# Reshaping a minibinder against a CarboxypepD_reg-like domain-containing protein

The target, a CarboxypepD_reg-like domain-containing protein from Bacteroidota: MRKIANVILLFTCLLFSYCSPTEAYHGYVYDGLTREPLTKVLVKERLPANAKFTYTDAKGYFRIENKKQSFTDLIFSLDKYRIDTLPSIWSQHGEKLKYTFLNHTPDTVFLMLKDSL

The starting design, an 80-residue minibinder: QYASLFKRMIEENKKTGSEESRKKQEKLLLENLKEFGAKSVDDLSNEEIYVIYFRFRLNGLKYPKEIKDEMFRLYKEYRQ

A model of the two together, with the target as the first chain:
């Protein structure tokens, strides 16, 4: 009983910690049909001036520092694929915001080849 | 439009916010205008406005539910 209650309290504290956005955007990018990781995808902040960017690695992983809390859209670009622009904030509920890419668990993006409709 | 509603949100805080809340909003607004190279809210793009709005909320600024709901509706509409 006490050990279960302590675990529940610890887990609750961890969940509160994870309600805040991370200091970096991060995620994985895959081909939407094959489900294979996409390397060298350009991932760029949408804001025009001094937009930060990176390229996905061999596992399709990307990370962009976000200490200034830009909360901008991210643009995903790879030759032969449709460009996708995805929000970093997708919902609100009261005072809480729901994030993409700024969670402790990396988020997943699927890109589609231009001719795959 | 985003700029009109955002200005109304700012004015609501000036009228009804605590002194601490008003000072925080003014400080954050000026910092963000400088960051984006804007002289006023009217110089901001829609994307810059919603970035600033979310920064305000994460920095503890509170606004009436009706204003927050309309800001979020316009944010979702802008994105579609």
């Amino acid at each position: 009983m006490r050990k279960i209650a302590n675990v529940i309290l610890l887990f609750t504290c961890l969940l509160f910690s994870y309600c805040s956005p991370t200091e970096a955007y991060h995620g994985y990018v895959y081909d939407g049909l094959t489900r294979e990781p996409l390397t060298k995808v350009l991932v760029k902040e949408r804001l025009p001036a001094n937009a930060k960017f990176t390229y996905t690695d061999a596992k399709g992983y990307f990370r962009i520092e976000n200490k200034k809390q830009s909360f901008t859209d991210l643009i995903f670009s790879l030759d032969k694929y449709r460009i996708d622009t995805l929000p970093s904030i997708w919902s609100q509920h009261g005072e809480k915001l729901k994030y993409t890419f700024l969670n402790h668990t990396p988020d997943t993006v699927f890109l589609m080849l231009k001719d795959s409709l | 439009q985003y700029a009109s509603l955002f200005k109304r949100m700012i004015e609501e805080n000036k009228k009804t916010g605590s002194e601490e809340s008003r000072k925080k909003q003014e400080k954050l607004l000026l910092e963000n205008l400088k960051e984006f190279g804007a002289k006023s809210v009217d110089d901001l793009s829609n994307e810059e406005i919603y970035v600033i709005y979310f920064r305000f909320r994460l920095n503890g600024l509170k606004y009436p539910k009706e204003i927050k709901d309309e800001m979020f509706r316009l944010y979702k509409e802008y994105r579609q």

The site lay mostly on target loops, with exposed backbone around Q69 and G94, a hydrophobic patch including F71, I89 and L97, and charged R46 and D73. The binder approached it chiefly with helices 3 and 4. All structures, and all verdicts on whether binding rose, fell or held, were computed rather than measured. Each design was made from the best so far, called the incumbent.

## E47→Q/V51→G

Predicted affinity decreased with E47→Q/V51→G, and the starting design stayed. On binder helix 3, E47 had formed a salt bridge with target R46, while V51 rested against target S70. Glutamine removes the charge, and glycine removes a side chain and tends to destabilize helices. Either could have mattered, but this design could not be placed reliably on the target.

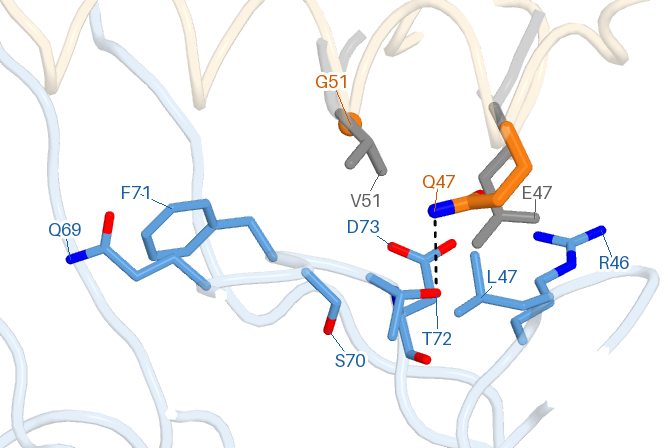
E47→Q/V51→G, with old side chains in gray, new ones in orange, and target residues including R46, S70 and D73 in blue. Dashes in these pictures mark polar contacts in a single prediction; the text goes by what most predictions agree on, which may be fewer bonds.

## Y78→R/R79→G

Y78→R/R79→G left predicted affinity about the same and was not kept. On helix 4, glycine gave up binder R79's contacts with target D73, T85 and P87, but the new R78 took over the salt bridge to target D73. A neighboring arginine may therefore have compensated for the missing one.

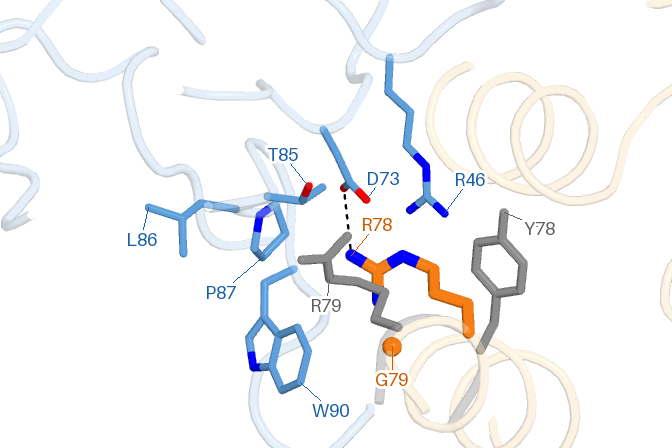
Y78→R/R79→G beside target R46, D73, T85 and P87.

## L58→I/D69→K

The L58→I/D69→K design was predicted to bind more tightly and became the incumbent. On helix 3, I58 kept leucine's contacts with target F71 and L97, lost target P21, and reached target I89 and Y99. On helix 4, position 69 traded a hydrogen bond to target Q92 for a glancing contact with target H93. Isoleucine's branching may suit the hydrophobic patch, though neither swap was tested alone.

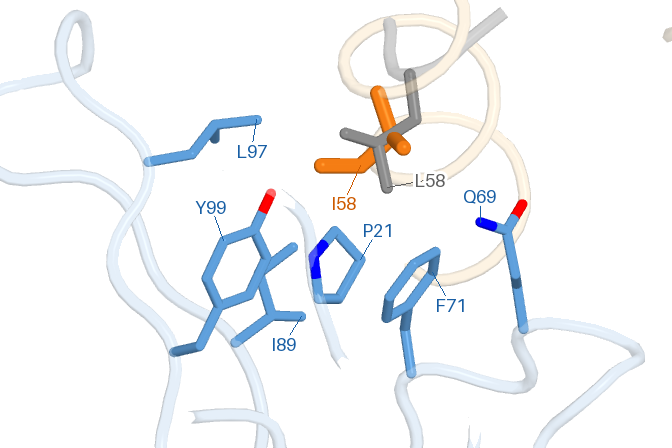
L58→I among target P21, F71, I89, L97 and Y99.

## Y53→V/F54→L

Y53→V/F54→L, which replaced adjacent aromatics on helix 3, underperformed in silico and was dropped. Binder Y53 had only grazed target G94, and valine made no lasting contact. Binder F54 had lain against target I89, W90 and L97, whereas leucine met target F71 and I89. The smaller side chain may have filled the patch less well, but the swap at 53 could also have contributed.

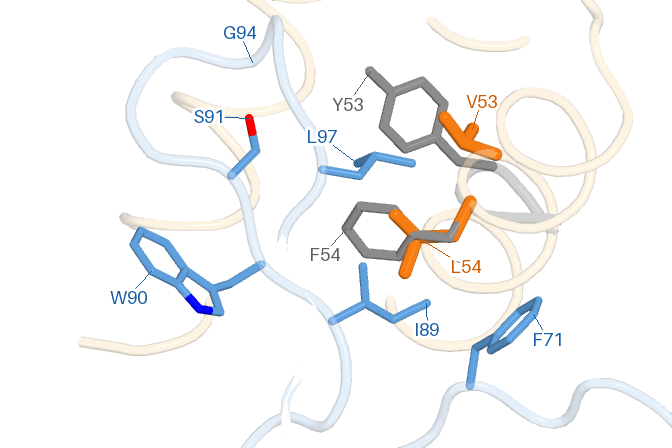
Y53→V/F54→L with target F71, I89, W90, G94 and L97.

## I58→M

On its own, I58→M was predicted to diminish binding, so isoleucine stayed. Methionine retained target F71 and Y99 and picked up target P21, but lost target I89 and L97. Hydrophobicity alone seems insufficient here: a compact, branched side chain may fit better than a long, flexible one.

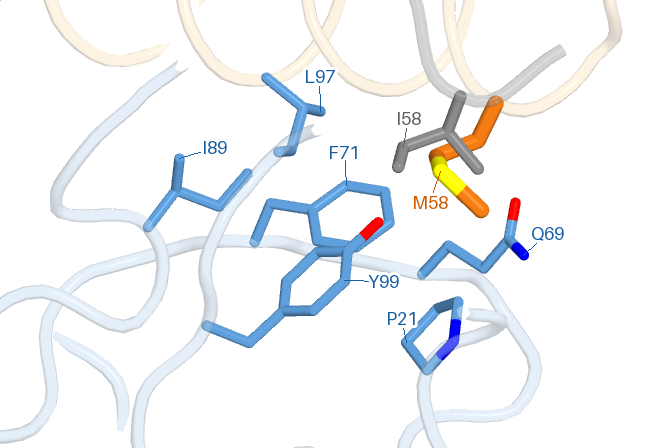
I58→M surrounded by target P21, F71, I89, L97 and Y99.

## R57→K/K68→D

With R57→K/K68→D, predicted affinity decreased and the incumbent held. On helix 3, R57 had hydrogen-bonded to the backbone of target G94 and E95; lysine kept only the contact with target L97. On helix 4, the swap at 68 removed a salt bridge to target E95. This design alone could not show which loss mattered.

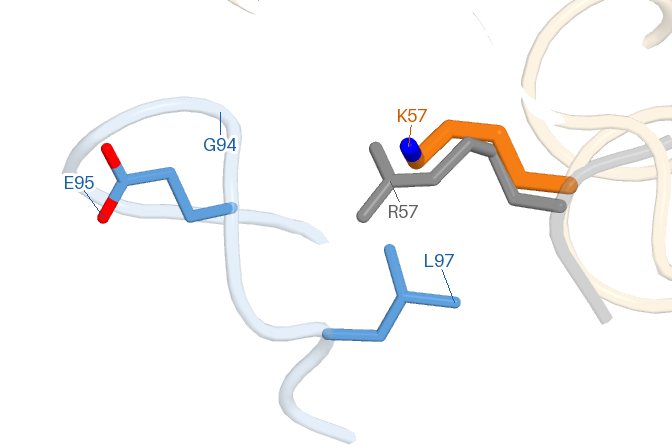
R57→K next to target G94, E95 and L97.

## K68→D

K68→D alone was predicted to boost binding and was carried forward. Binder D68 settled against target G94 instead of pairing with target E95, and binder K76 gained a hydrogen bond to the backbone of target Q92. The salt bridge was apparently dispensable, perhaps because a short side chain fits this loop better. Since the previous design differed from this one only at 57, its setback pointed to R57→K.

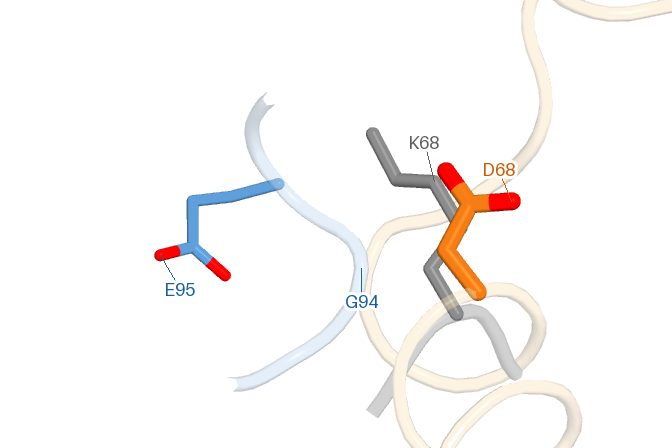
K68→D alongside target G94 and E95.

## E47→D/Y50→L/V51→N/N59→K

The helix 3 swaps E47→D/Y50→L/V51→N/N59→K together outperformed the incumbent in silico, and all were kept. Binder N51 still touched target S70, as valine had, and added hydrogen bonds to the backbone of target Q69 and F71. The shorter D47 lost the salt bridge to target R46. Before and after, binder position 50 had no stable contact and position 59 only brushed target Q69. An amide pairing with exposed backbone is a plausible source of the gain, although this design did not isolate it.

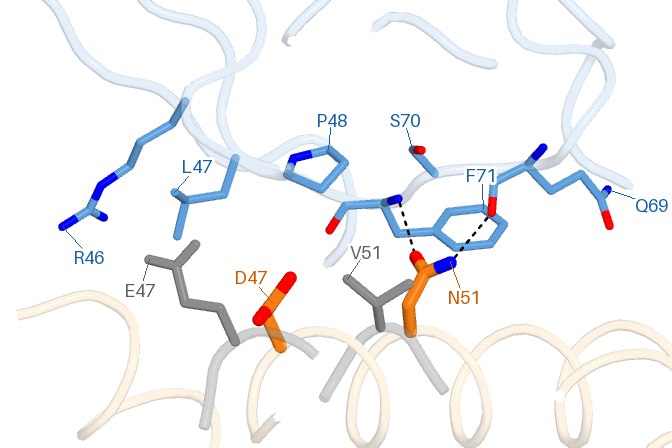
V51→N and E47→D with target R46, P48, Q69, S70 and F71.

## F54→Y/Y75→H

A design carrying F54→Y/Y75→H was predicted to bind more weakly and was set aside. Binder Y54 preserved the contacts with target F71 and I89 and added target L97. On helix 4, H75 hydrogen-bonded to target D73 but gave up tyrosine's bond to the target I89 backbone and its packing against target I89 and W90. Histidine may be too short for that role, though the extra hydroxyl at 54 could also have carried a cost.

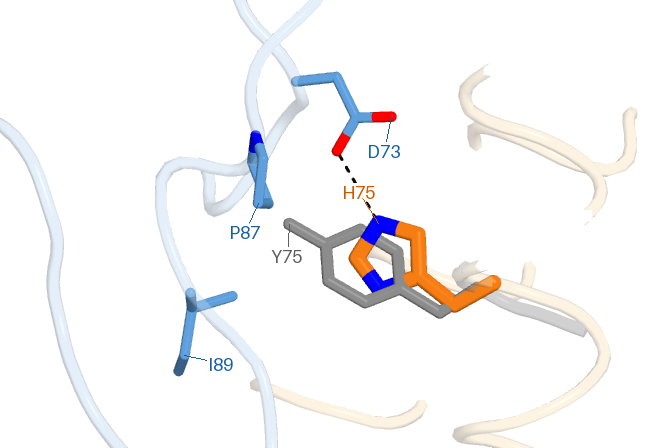
Y75→H near target D73, P87 and I89, with the old binder superimposed on the new pose.

## R57→E/D68→Y/R79→T/Q80→S

Predicted affinity decreased sharply with R57→E/D68→Y/R79→T/Q80→S, which was discarded. No dependable binding arrangement emerged, so only the old contacts offer clues. Glutamate's side chain cannot donate binder R57's hydrogen bonds, tyrosine adds bulk beside target G94, and threonine cannot replace binder R79's salt bridge to target D73. The binder's terminal Q80 had merely skimmed target R46. Several losses may have compounded.

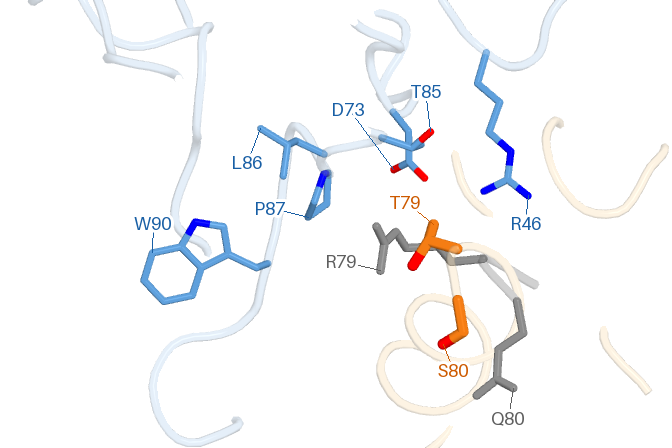
R79→T/Q80→S with target R46, D73, P87 and W90.

## L30→K/F36→Y

After L30→K/F36→Y, predicted affinity increased, giving a new incumbent. Neither of these helix 2 positions held a consistent contact with the target, before or after. Elsewhere, binder D47 came to rest against target P48, and binder Y78 lost target L47. The contacts do not explain this gain.

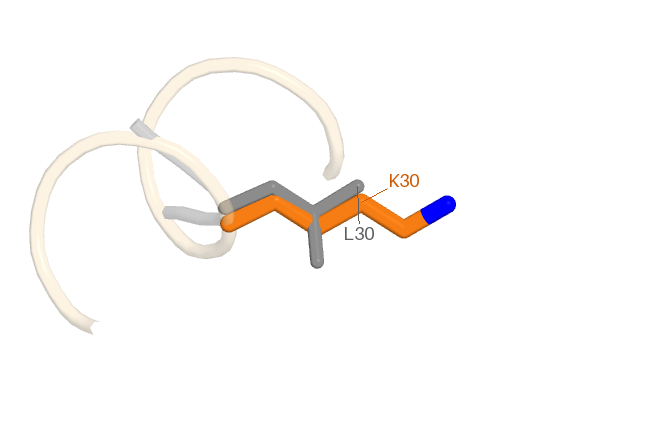
L30→K, with no target residue near enough to be drawn.

## D68→F

The single swap D68→F was predicted to diminish binding greatly, and aspartate remained. Phenylalanine still touched target G94, but contacts shifted elsewhere: binder N51 lost its hydrogen bond to target Q69, and binder F72 lost target L97, although others formed. A bulky ring against this loop may have nudged the whole binder out of its preferred position.

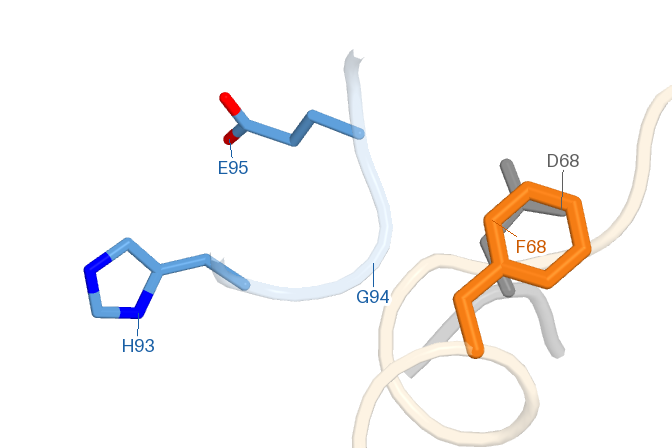
D68→F beside target H93, G94 and E95.

## E20→S/R57→K

E20→S/R57→K underperformed in silico and was not adopted. Position 20, on helix 2, had no persistent target contact with either residue. Binder K57 hydrogen-bonded to the backbone of target G94 but lost target E95 and L97. This echoed the earlier lysine result, suggesting that arginine's broad guanidinium group spans the loop better than a single amine.

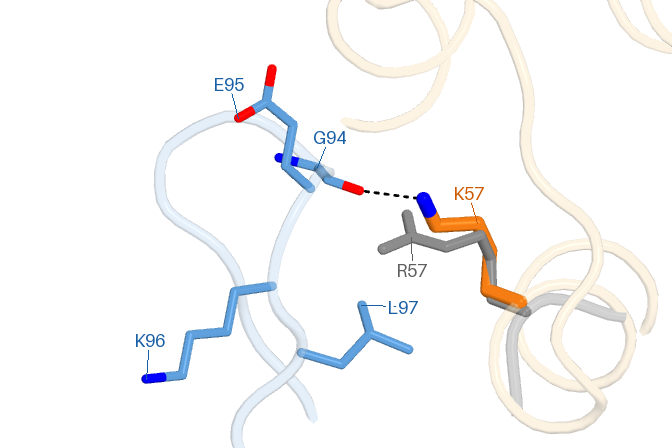
R57→K with target G94, E95, K96 and L97.

## N51→Y/R57→L/F72→N/K76→Q

The N51→Y/R57→L/F72→N/K76→Q design was predicted to bind far more weakly and was rejected. Its position on the target was too uncertain to assign contacts. Binder N51, R57 and K76 had all hydrogen-bonded to target backbone, while F72 on helix 4 had nestled among target W90, S91, G94 and L97. Disturbing polar anchors and aromatic packing together probably undid the fit, but no single swap can be blamed.

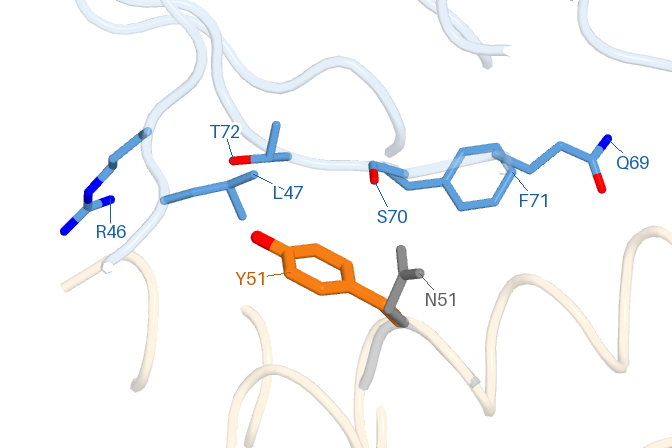
N51→Y near target Q69, S70 and F71, with the variant superimposed on the earlier design's pose.

## F54→L/R79→A

F54→L/R79→A brought a large decrease in predicted affinity, leaving the incumbent in place. Binder L54 still touched target F71 and I89. Binder A79 kept a main-chain hydrogen bond to target R46 but lost the salt bridge to target D73 and the packing against target P87 and W90. Binder Y75 also parted from target I89. Unlike the earlier glycine design, this one had no arginine at 78 to compensate, which may explain part of the drop; leucine at 54 may have added to it.

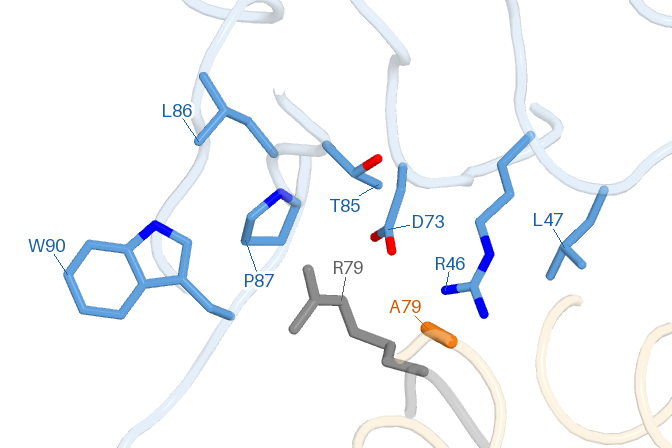
R79→A facing target R46, D73, P87 and W90.

## F54→R/K76→E

F54→R/K76→E underperformed by a wide margin in silico and went no further. Binder R54 added hydrogen bonds to the backbone of target F71 and I89 and a salt bridge to target D73, while binder E76 lost lysine's contacts with target W90 and Q92. New polar bonds need not yield a net gain: they may not have repaid the cost of placing a charge in a hydrophobic patch, or the losses at 76.

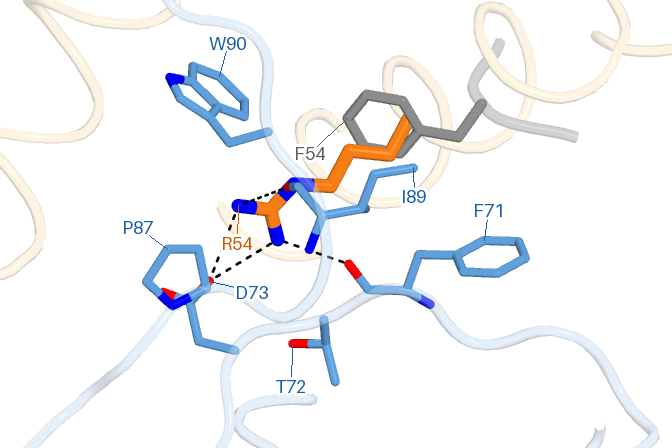
F54→R among target F71, D73, I89 and W90.

## N51→I

With N51→I, the design was predicted to bind more weakly, so asparagine was retained. Isoleucine leaned on target S70, much as the original valine had, but its side chain could not hydrogen-bond to the backbone of target Q69 and F71. This isolated swap supports the inference that those bonds make asparagine valuable here.

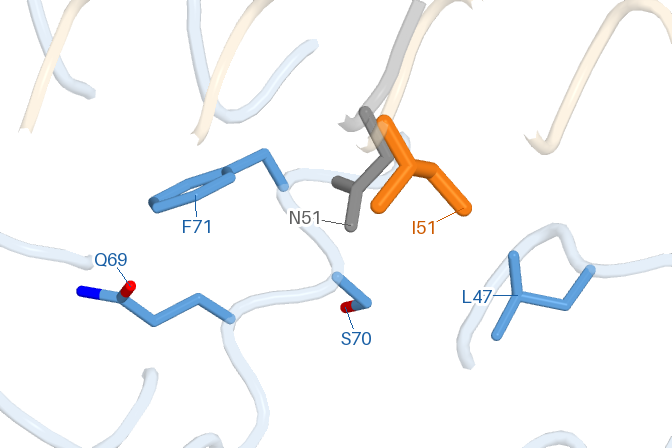
N51→I beside target L47, Q69, S70 and F71.

## The final design

The best design overall was the incumbent established by L30→K/F36→Y: QYASLFKRMIEENKKTGSEESRKKQEKLLKENLKEYGAKSVDDLSNDEILNIYFRFRIKGLKYPKEIDKEMFRLYKEYRQ

It carried L30→K/F36→Y/E47→D/Y50→L/V51→N/L58→I/N59→K/K68→D/D69→K. It was predicted to bind far more tightly than the starting design, and its interface was modelled with confidence.

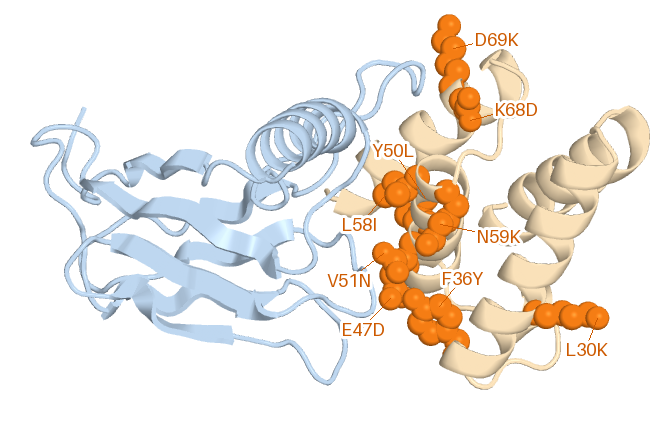
The whole final complex, with the target in pale blue, the binder in pale orange, and side chains that differ from the start as orange spheres.

## What this target wants from a binder

The predictions favor a hydrophobic center on binder helices 3 and 4: phenylalanine at 54 against target F71 and I89, branched isoleucine at 58 against target P21, F71 and Y99, and aromatics at 72 and 75 beside target W90. Around it, they favor side chains that hydrogen-bond to exposed target backbone, especially asparagine at 51 and arginine at 57. They also favor a small aspartate at 68, lysine at 76, and an arginine within reach of target D73, at 79 or possibly 78. The evidence is most direct for binder positions 51, 57, 58 and 68, since the others changed only in combination.

The predictions argue against a bulky ring at 68, lysine at 57, methionine at 58 and a purely hydrophobic side chain at 51. More tentatively, they discourage replacing binder F54 or leaving target D73 without a positive partner. Salt bridges to target R46 and E95 appeared expendable, so a close fit and backbone hydrogen bonds look like better guides here than charge pairing alone.